Designing a minibinder against a Mytilus cytochrome b5-like protein

The target is a cytochrome b5-like protein from the mussel Mytilus. Its site is a hydrophobic pocket framed by short helices and loops, with acidic residues around the rim.

Target sequence: MSATLRRVHQADSCIISPTTEVVNVQTSKYTLTEVADHQDMTSCWIIIENKVYDVTKFLFEHPGGYDILLEHAGRDATCAFEDVGHSRDAIQILQDYCIGDVIKNK

Starting binder, 72 residues: SSEEDRLFGMIMVLGLELLIMSDEEKYAKIKEMIEELEERAKKTKSPRMKELYERAKKWYEEELKEIEARMQ

A model of the two together, with the target as the first chain:
């Protein structure tokens, strides 16, 4: 009697605190078609190594160069990113923009 | 093309790095990028790539002016 009621209460309380579990860490999944729909100033996504990055705010910080970036938006930019070479800092900063993974079903 | 993809990568990587730099560091890195774009514009055989390099250079020159204004 009491044990069952107690489990329900504690489960509800523990689940409400999103900061105690990193379960919401960028686990959404997107098709290539969904990513391709995000290639303008209001929403710009790119794919690097099977992960999707929302770089829309990044465009706002560099408004003059966005047209070149937008021509590659909505696409897989893995080779372009790897070809240039990147610092550990660039990789770490990029993770702040990650919103999920690409689905291979397409 | 691979040359166009490389330009995209150059812009993307520099843009990420700039997010954690001071205005003085940004100024130095952007000047280096402008010089690189100018050299590439002179070497490329592609009229399209020459236009893209010069457009990117203009964009960075405007950014440099904004940074200079902040540094007074």

The binder lays helix 1 across the pocket, with helix 3 along one edge. All structures and binding effects here are computed, not measured, and may be mistaken.

In round 1, the I11R+L19H+L52A+R55K variant has poorer predicted recognition of the target than the start, our working design. R11 gains a salt bridge to target D67 but gives up target L69, while H19 stays against target F58. The binder's 55 and 48 lose their salt bridges and A52 makes no lasting contact, so the losses may outweigh the new pairing.

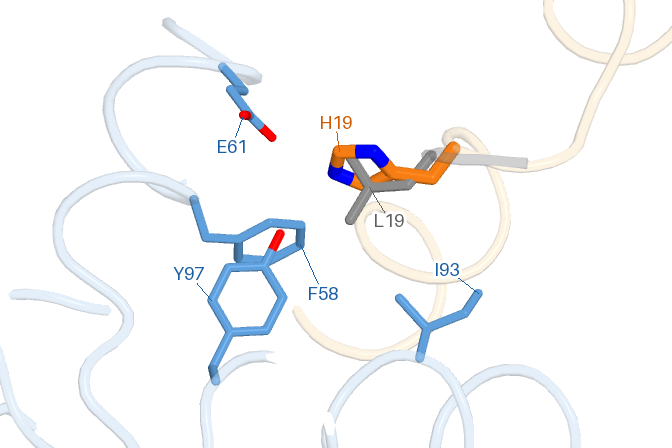
L19H near target F58, E61, I93 and Y97, with the old side chain gray, the new one orange and the target's residues blue. Here and below, any dashes link polar atoms that lie close in one sampled model; some don't hold up in repeat predictions, and the text doesn't count them.

With R55Y in round 2, predicted binding comes out about equal to the working design. Tyrosine replaces the salt bridge to target D67 with a hydrogen bond, suggesting that a charge here is dispensable. R55 stays for now.

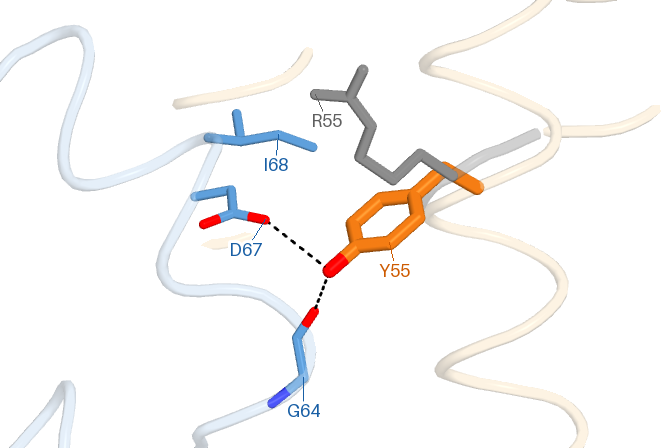
R55Y beside target G64, D67 and I68.

Round 3, A56Y, is a comparable predicted hit and is not kept. Where alanine only grazes target I68, tyrosine lies against G65 and I68 and hydrogen bonds to D67 and the I68 backbone. The extra contacts bring no clear benefit.

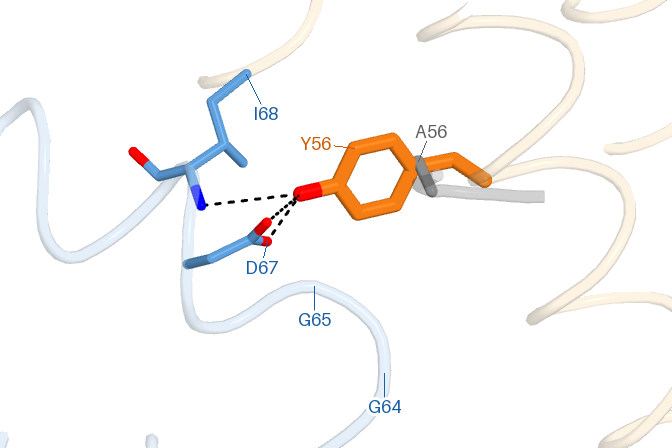
A56Y beside target G64, G65, D67 and I68.

Round 4's G9I+M12F+L16F+W59T is a weaker predicted binder than the working design. F12 reaches deeper than methionine, to target I46, I48 and V55, and F16 adds I93 and Y97 while losing F81. I9 presses against target A80 and V84, and T59 loses tryptophan's contacts with H62 and P63. Three enlarged side chains might crowd helix 1, but no single substitution can be blamed.

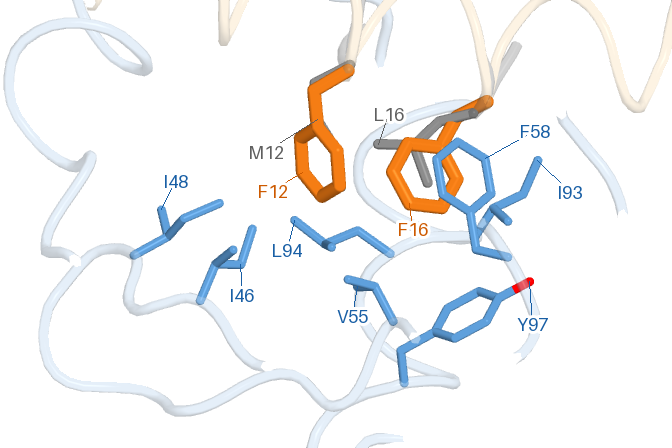
L16F and M12F among target I46, I48, V55, F58, I93, L94 and Y97.

Round 5 is G15S+L16N, and predicted affinity worsens sharply. No reliable bound arrangement emerges. G15 sits close to target F58 and H62, and L16 normally nestles among F58, F81, A90 and L94, so the likely cost is putting polar groups into a greasy pocket.

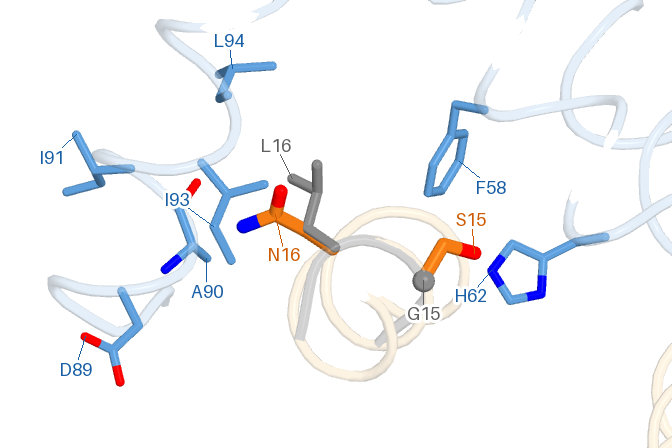
L16N and G15S laid onto the earlier design's pose, near target F58, H62, A90, I93 and L94.

Here's what M12S+G15S+L16M+L19T does in round 6: it lowers predicted affinity. Again the binder cannot be placed with certainty. M12, L16 and L19 all touch target F58 in the working design, and making two of them small and polar plausibly weakens that patch. G15S appears in both of these rounds, but never alone.

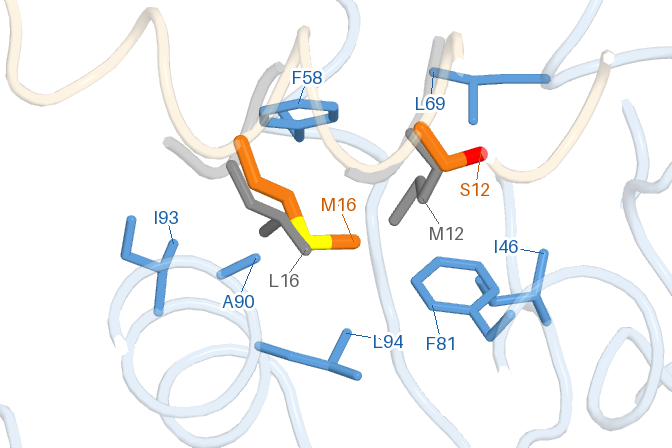
L16M and M12S near target I46, F58, L69, F81 and L94.

In round 7's G15L+L16W+L52M+W59N variant, predicted recognition is poorer. L15 now leans on target F58 and H62, W16 trades A90 for V55, M52 meets I68, and N59 holds only G64 of tryptophan's partners. The binder's M12 loses target F58, perhaps displaced by its bulkier neighbors.

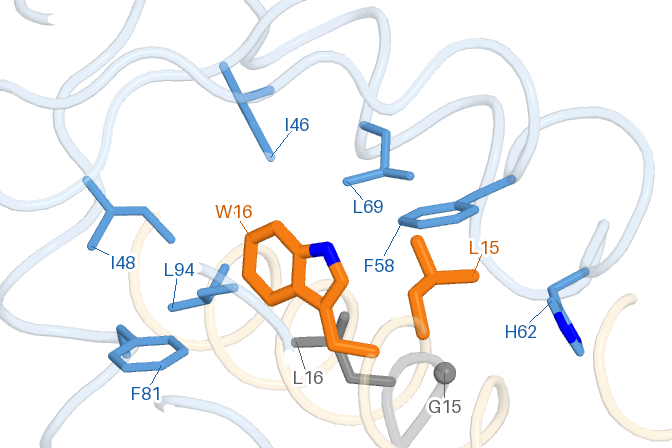
L16W and G15L among target I46, I48, F58, H62, L69, F81 and L94.

With E4S in round 8, predicted binding comes out stronger. E4 touches target H72 but sits close to the like-charged E71, whereas serine hardly engages either. Relief of that repulsion is the likely reason, and the binder's R6 also gains a salt bridge to target D83. This becomes the working design.

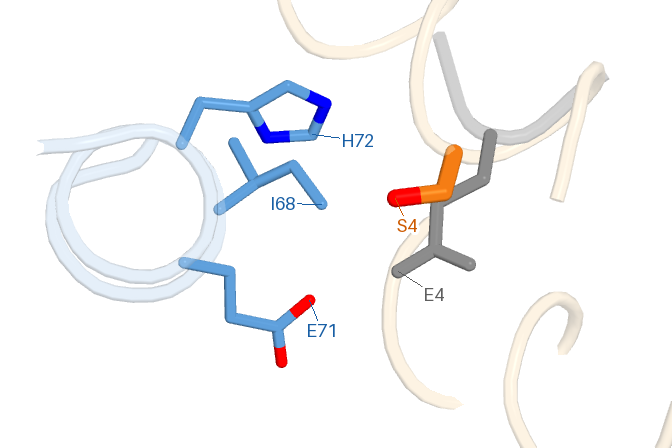
E4S beside target I68, E71 and H72.

Round 9, M12F+L19K, is a stronger predicted hit than the working design. F12 keeps methionine's partners, target F58, L69 and F81, and adds I46, V55 and L94, as suits a large ring in a hydrophobic hollow. At the rim, where L19 now makes only glancing contact, lysine forms a salt bridge with target E61, lies along I93 and hydrogen bonds to Y97. Either substitution could be responsible, and both carry forward.

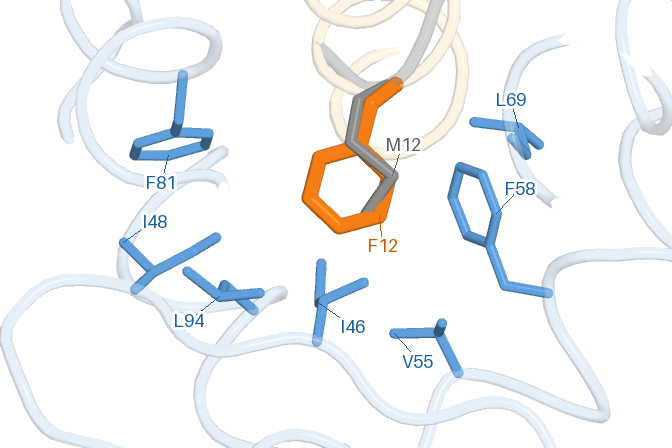
M12F among target I46, I48, V55, F58, L69, F81 and L94.

As a variant of the working design, round 10's W59N is predicted to bind about equally well. Tryptophan rests on target P63 and G64; asparagine sits against G64 and G65 and hydrogen bonds to the G64 backbone. This loop apparently needs no large ring, though W59 stays for now.

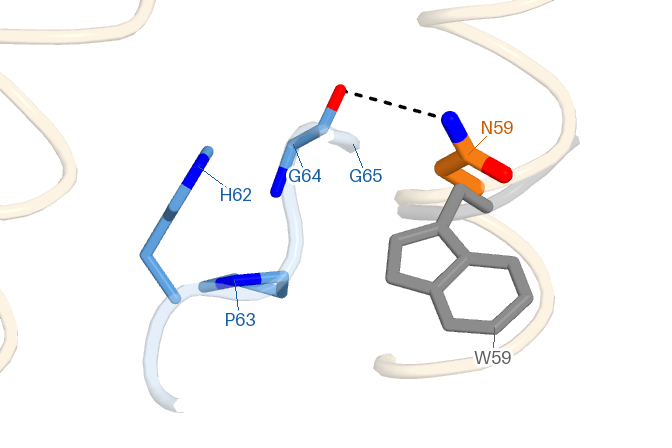
W59N beside target H62, P63, G64 and G65.

Round 11 is D5E+L16V, and predicted affinity worsens. E5 loses aspartate's hydrogen bond to target H72, and the shorter V16 no longer reaches L94 or Y97. Both positions may depend on side-chain length, but their effects are not separated.

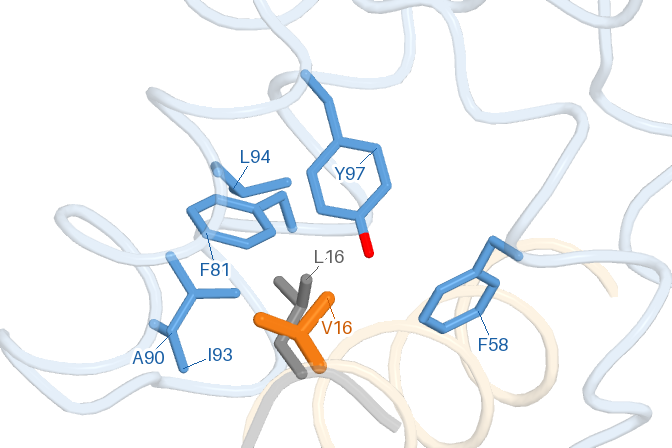
L16V among target F58, F81, A90, I93, L94 and Y97.

Here's what A56S does in round 12: it leaves predicted affinity about unchanged. Serine turns a passing contact with target G64 into a hydrogen bond to its backbone, perhaps only replacing one made with water. It is not adopted here.

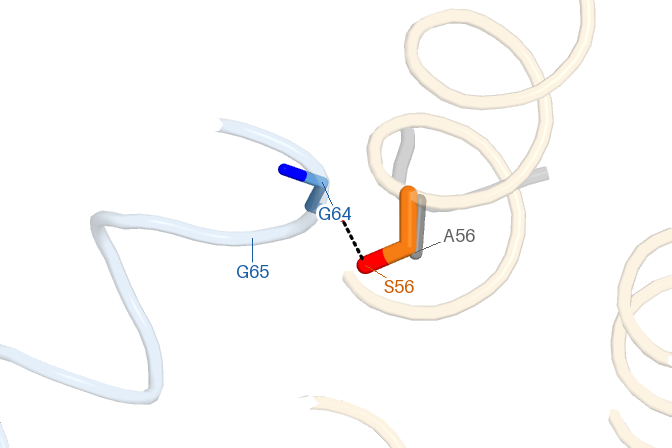
A56S beside target G64 and G65.

In round 13's I20E+Y60A variant, predicted recognition is poorer. I20 rests on target D89 and I93, while glutamate keeps only I93 and may be repelled by D89. Neither Y60 nor A60 holds a lasting target contact, though the binder's W59 loses target P63, so an indirect effect is possible.

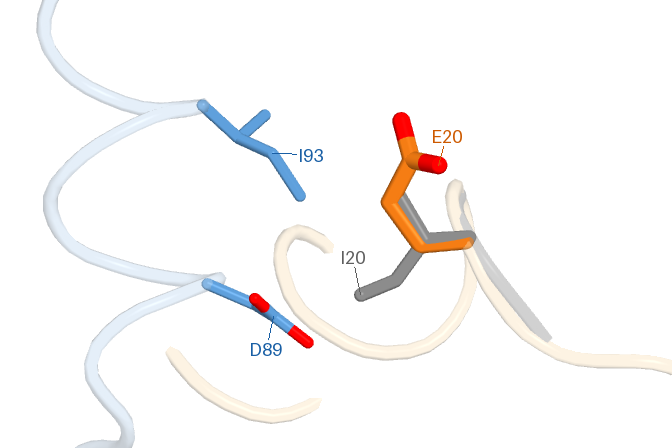
I20E beside target D89 and I93.

With F12A+L16M in round 14, predicted binding comes out far weaker. M16 keeps all of leucine's partners, but A12 only brushes target F58 and loses I46, V55, L69, F81 and L94. The emptied pocket is the most likely cause.

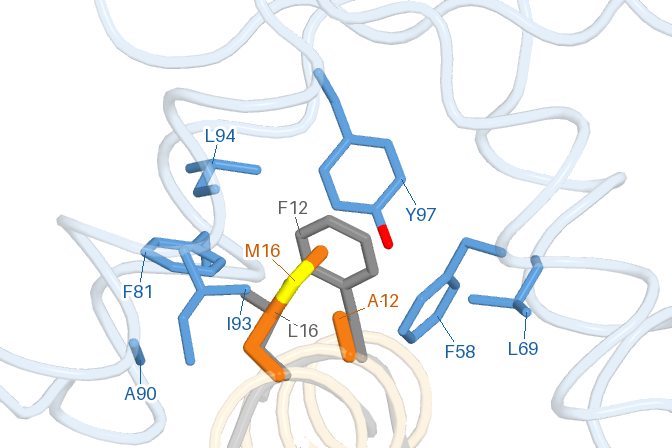
L16M and F12A among target F58, L69, F81, A90, I93, L94 and Y97.

Round 15, I11N+R55N+A56S+W59N, is a stronger predicted hit. Position 11 swaps target G65 and L69 for H62 and I68, with a backbone hydrogen bond to H62. N55 gives up the salt bridge to target D67, S56 bonds to the G64 backbone, and N59 lies against G64 and G65. The binder's F12 also reaches target I48. A56S and W59N were neutral alone, so the gain may come from the other substitutions or from the combination. All four enter the working design.

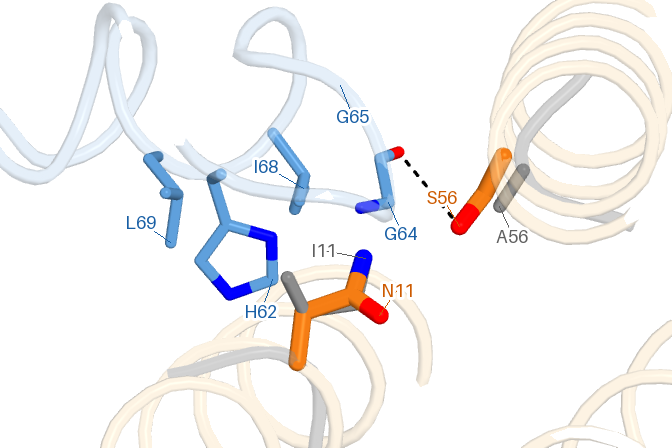
I11N and A56S near target H62, G64, G65, I68 and L69.

Round 16's K19Y+E63M is a much weaker predicted binder than the working design. Y19 keeps lysine's contacts with target F58 and I93 and its hydrogen bond to Y97, and adds one to E61. The binder's M63 touches target P63 just as glutamate does. Losing the positive charge near target E61 could matter, and the binder's L16 loses I93, but the contacts do not explain so large a drop.

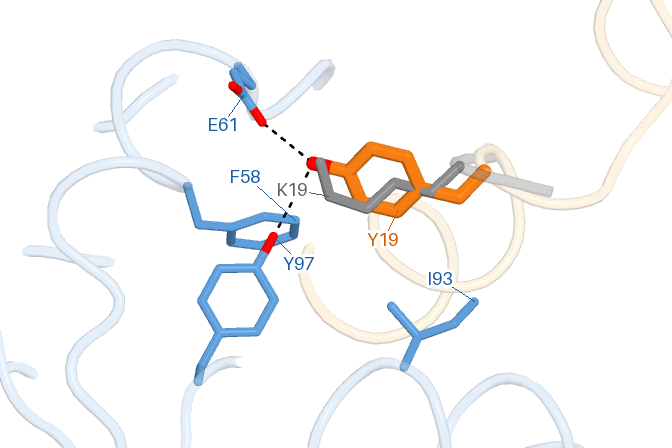
K19Y beside target F58, E61, I93 and Y97.

Round 17 is G9S, and predicted affinity worsens. Glycine just skims target A80 and V84; serine hydrogen bonds to the A80 backbone and touches V84, while the binder's F8 loses target I68. Even a small side chain may nudge the helix out of place, which would also fit the weaker G9I-containing variant.

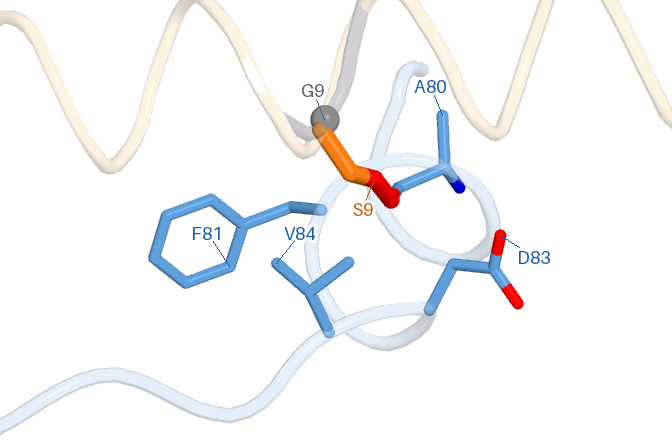
G9S beside target A80, F81, D83 and V84.

Here's what D5N+V13A+S56Q+E63K does in round 18: it keeps predicted affinity about the same. N5 retains the hydrogen bond to target H72, and K63 still touches P63. A13 gives up valine's snug fit with target F81, V84 and H86, and Q56 loses the bond to G64, though the binder's N59 gains one. These positions seem tolerant, unless the effects cancel. The working design stands.

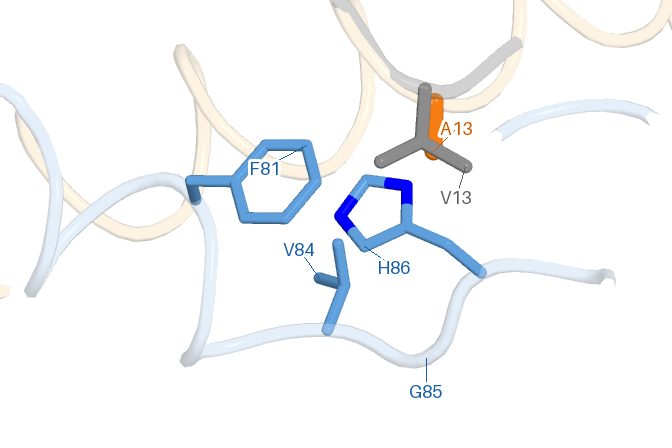
V13A beside target F81, V84, G85 and H86.

The best design overall is the one from round 15, carrying E4S+I11N+M12F+L19K+R55N+A56S+W59N. It is predicted to bind far better than the start, with a confidently modeled interface.

Final sequence: SSESDRLFGMNFVLGLELKIMSDEEKYAKIKEMIEELEERAKKTKSPRMKELYENSKKNYEEELKEIEARMQ

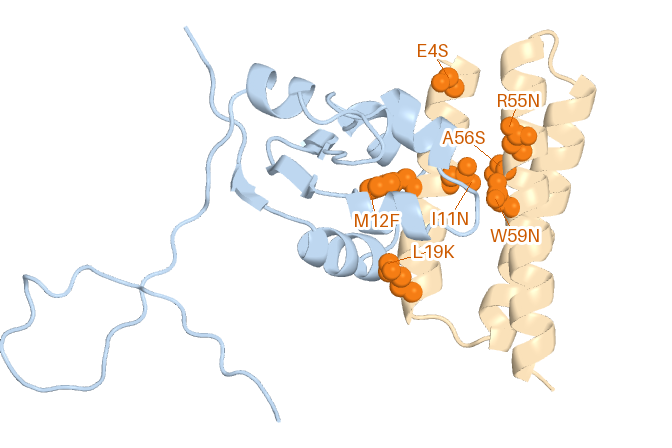
The final complex, with the target pale blue, the binder pale orange and side chains that differ from the start as orange spheres.

The predictions favor a hydrophobic core on binder helix 1: phenylalanine at 12 to fill the pocket around target I46, V55, F58, L69 and F81, and leucine at 16 against F58, A90 and L94. F8 and I20 flank this core, covering target L69 and I93 respectively. Glycine is favored at 9 and, less certainly, at 15.

At the rim, they favor a small neutral residue at binder position 4, a short hydrogen-bonding one at 5 for target H72, and lysine at 19 by target E61 and Y97. Compact polar residues at binder 11, 55, 56 and 59 work as a set along the target's H62 to I68 stretch. They disfavor acids facing target E71 or D89, small or polar residues at binder 12 and 16, and several bulky additions to helix 1 at once.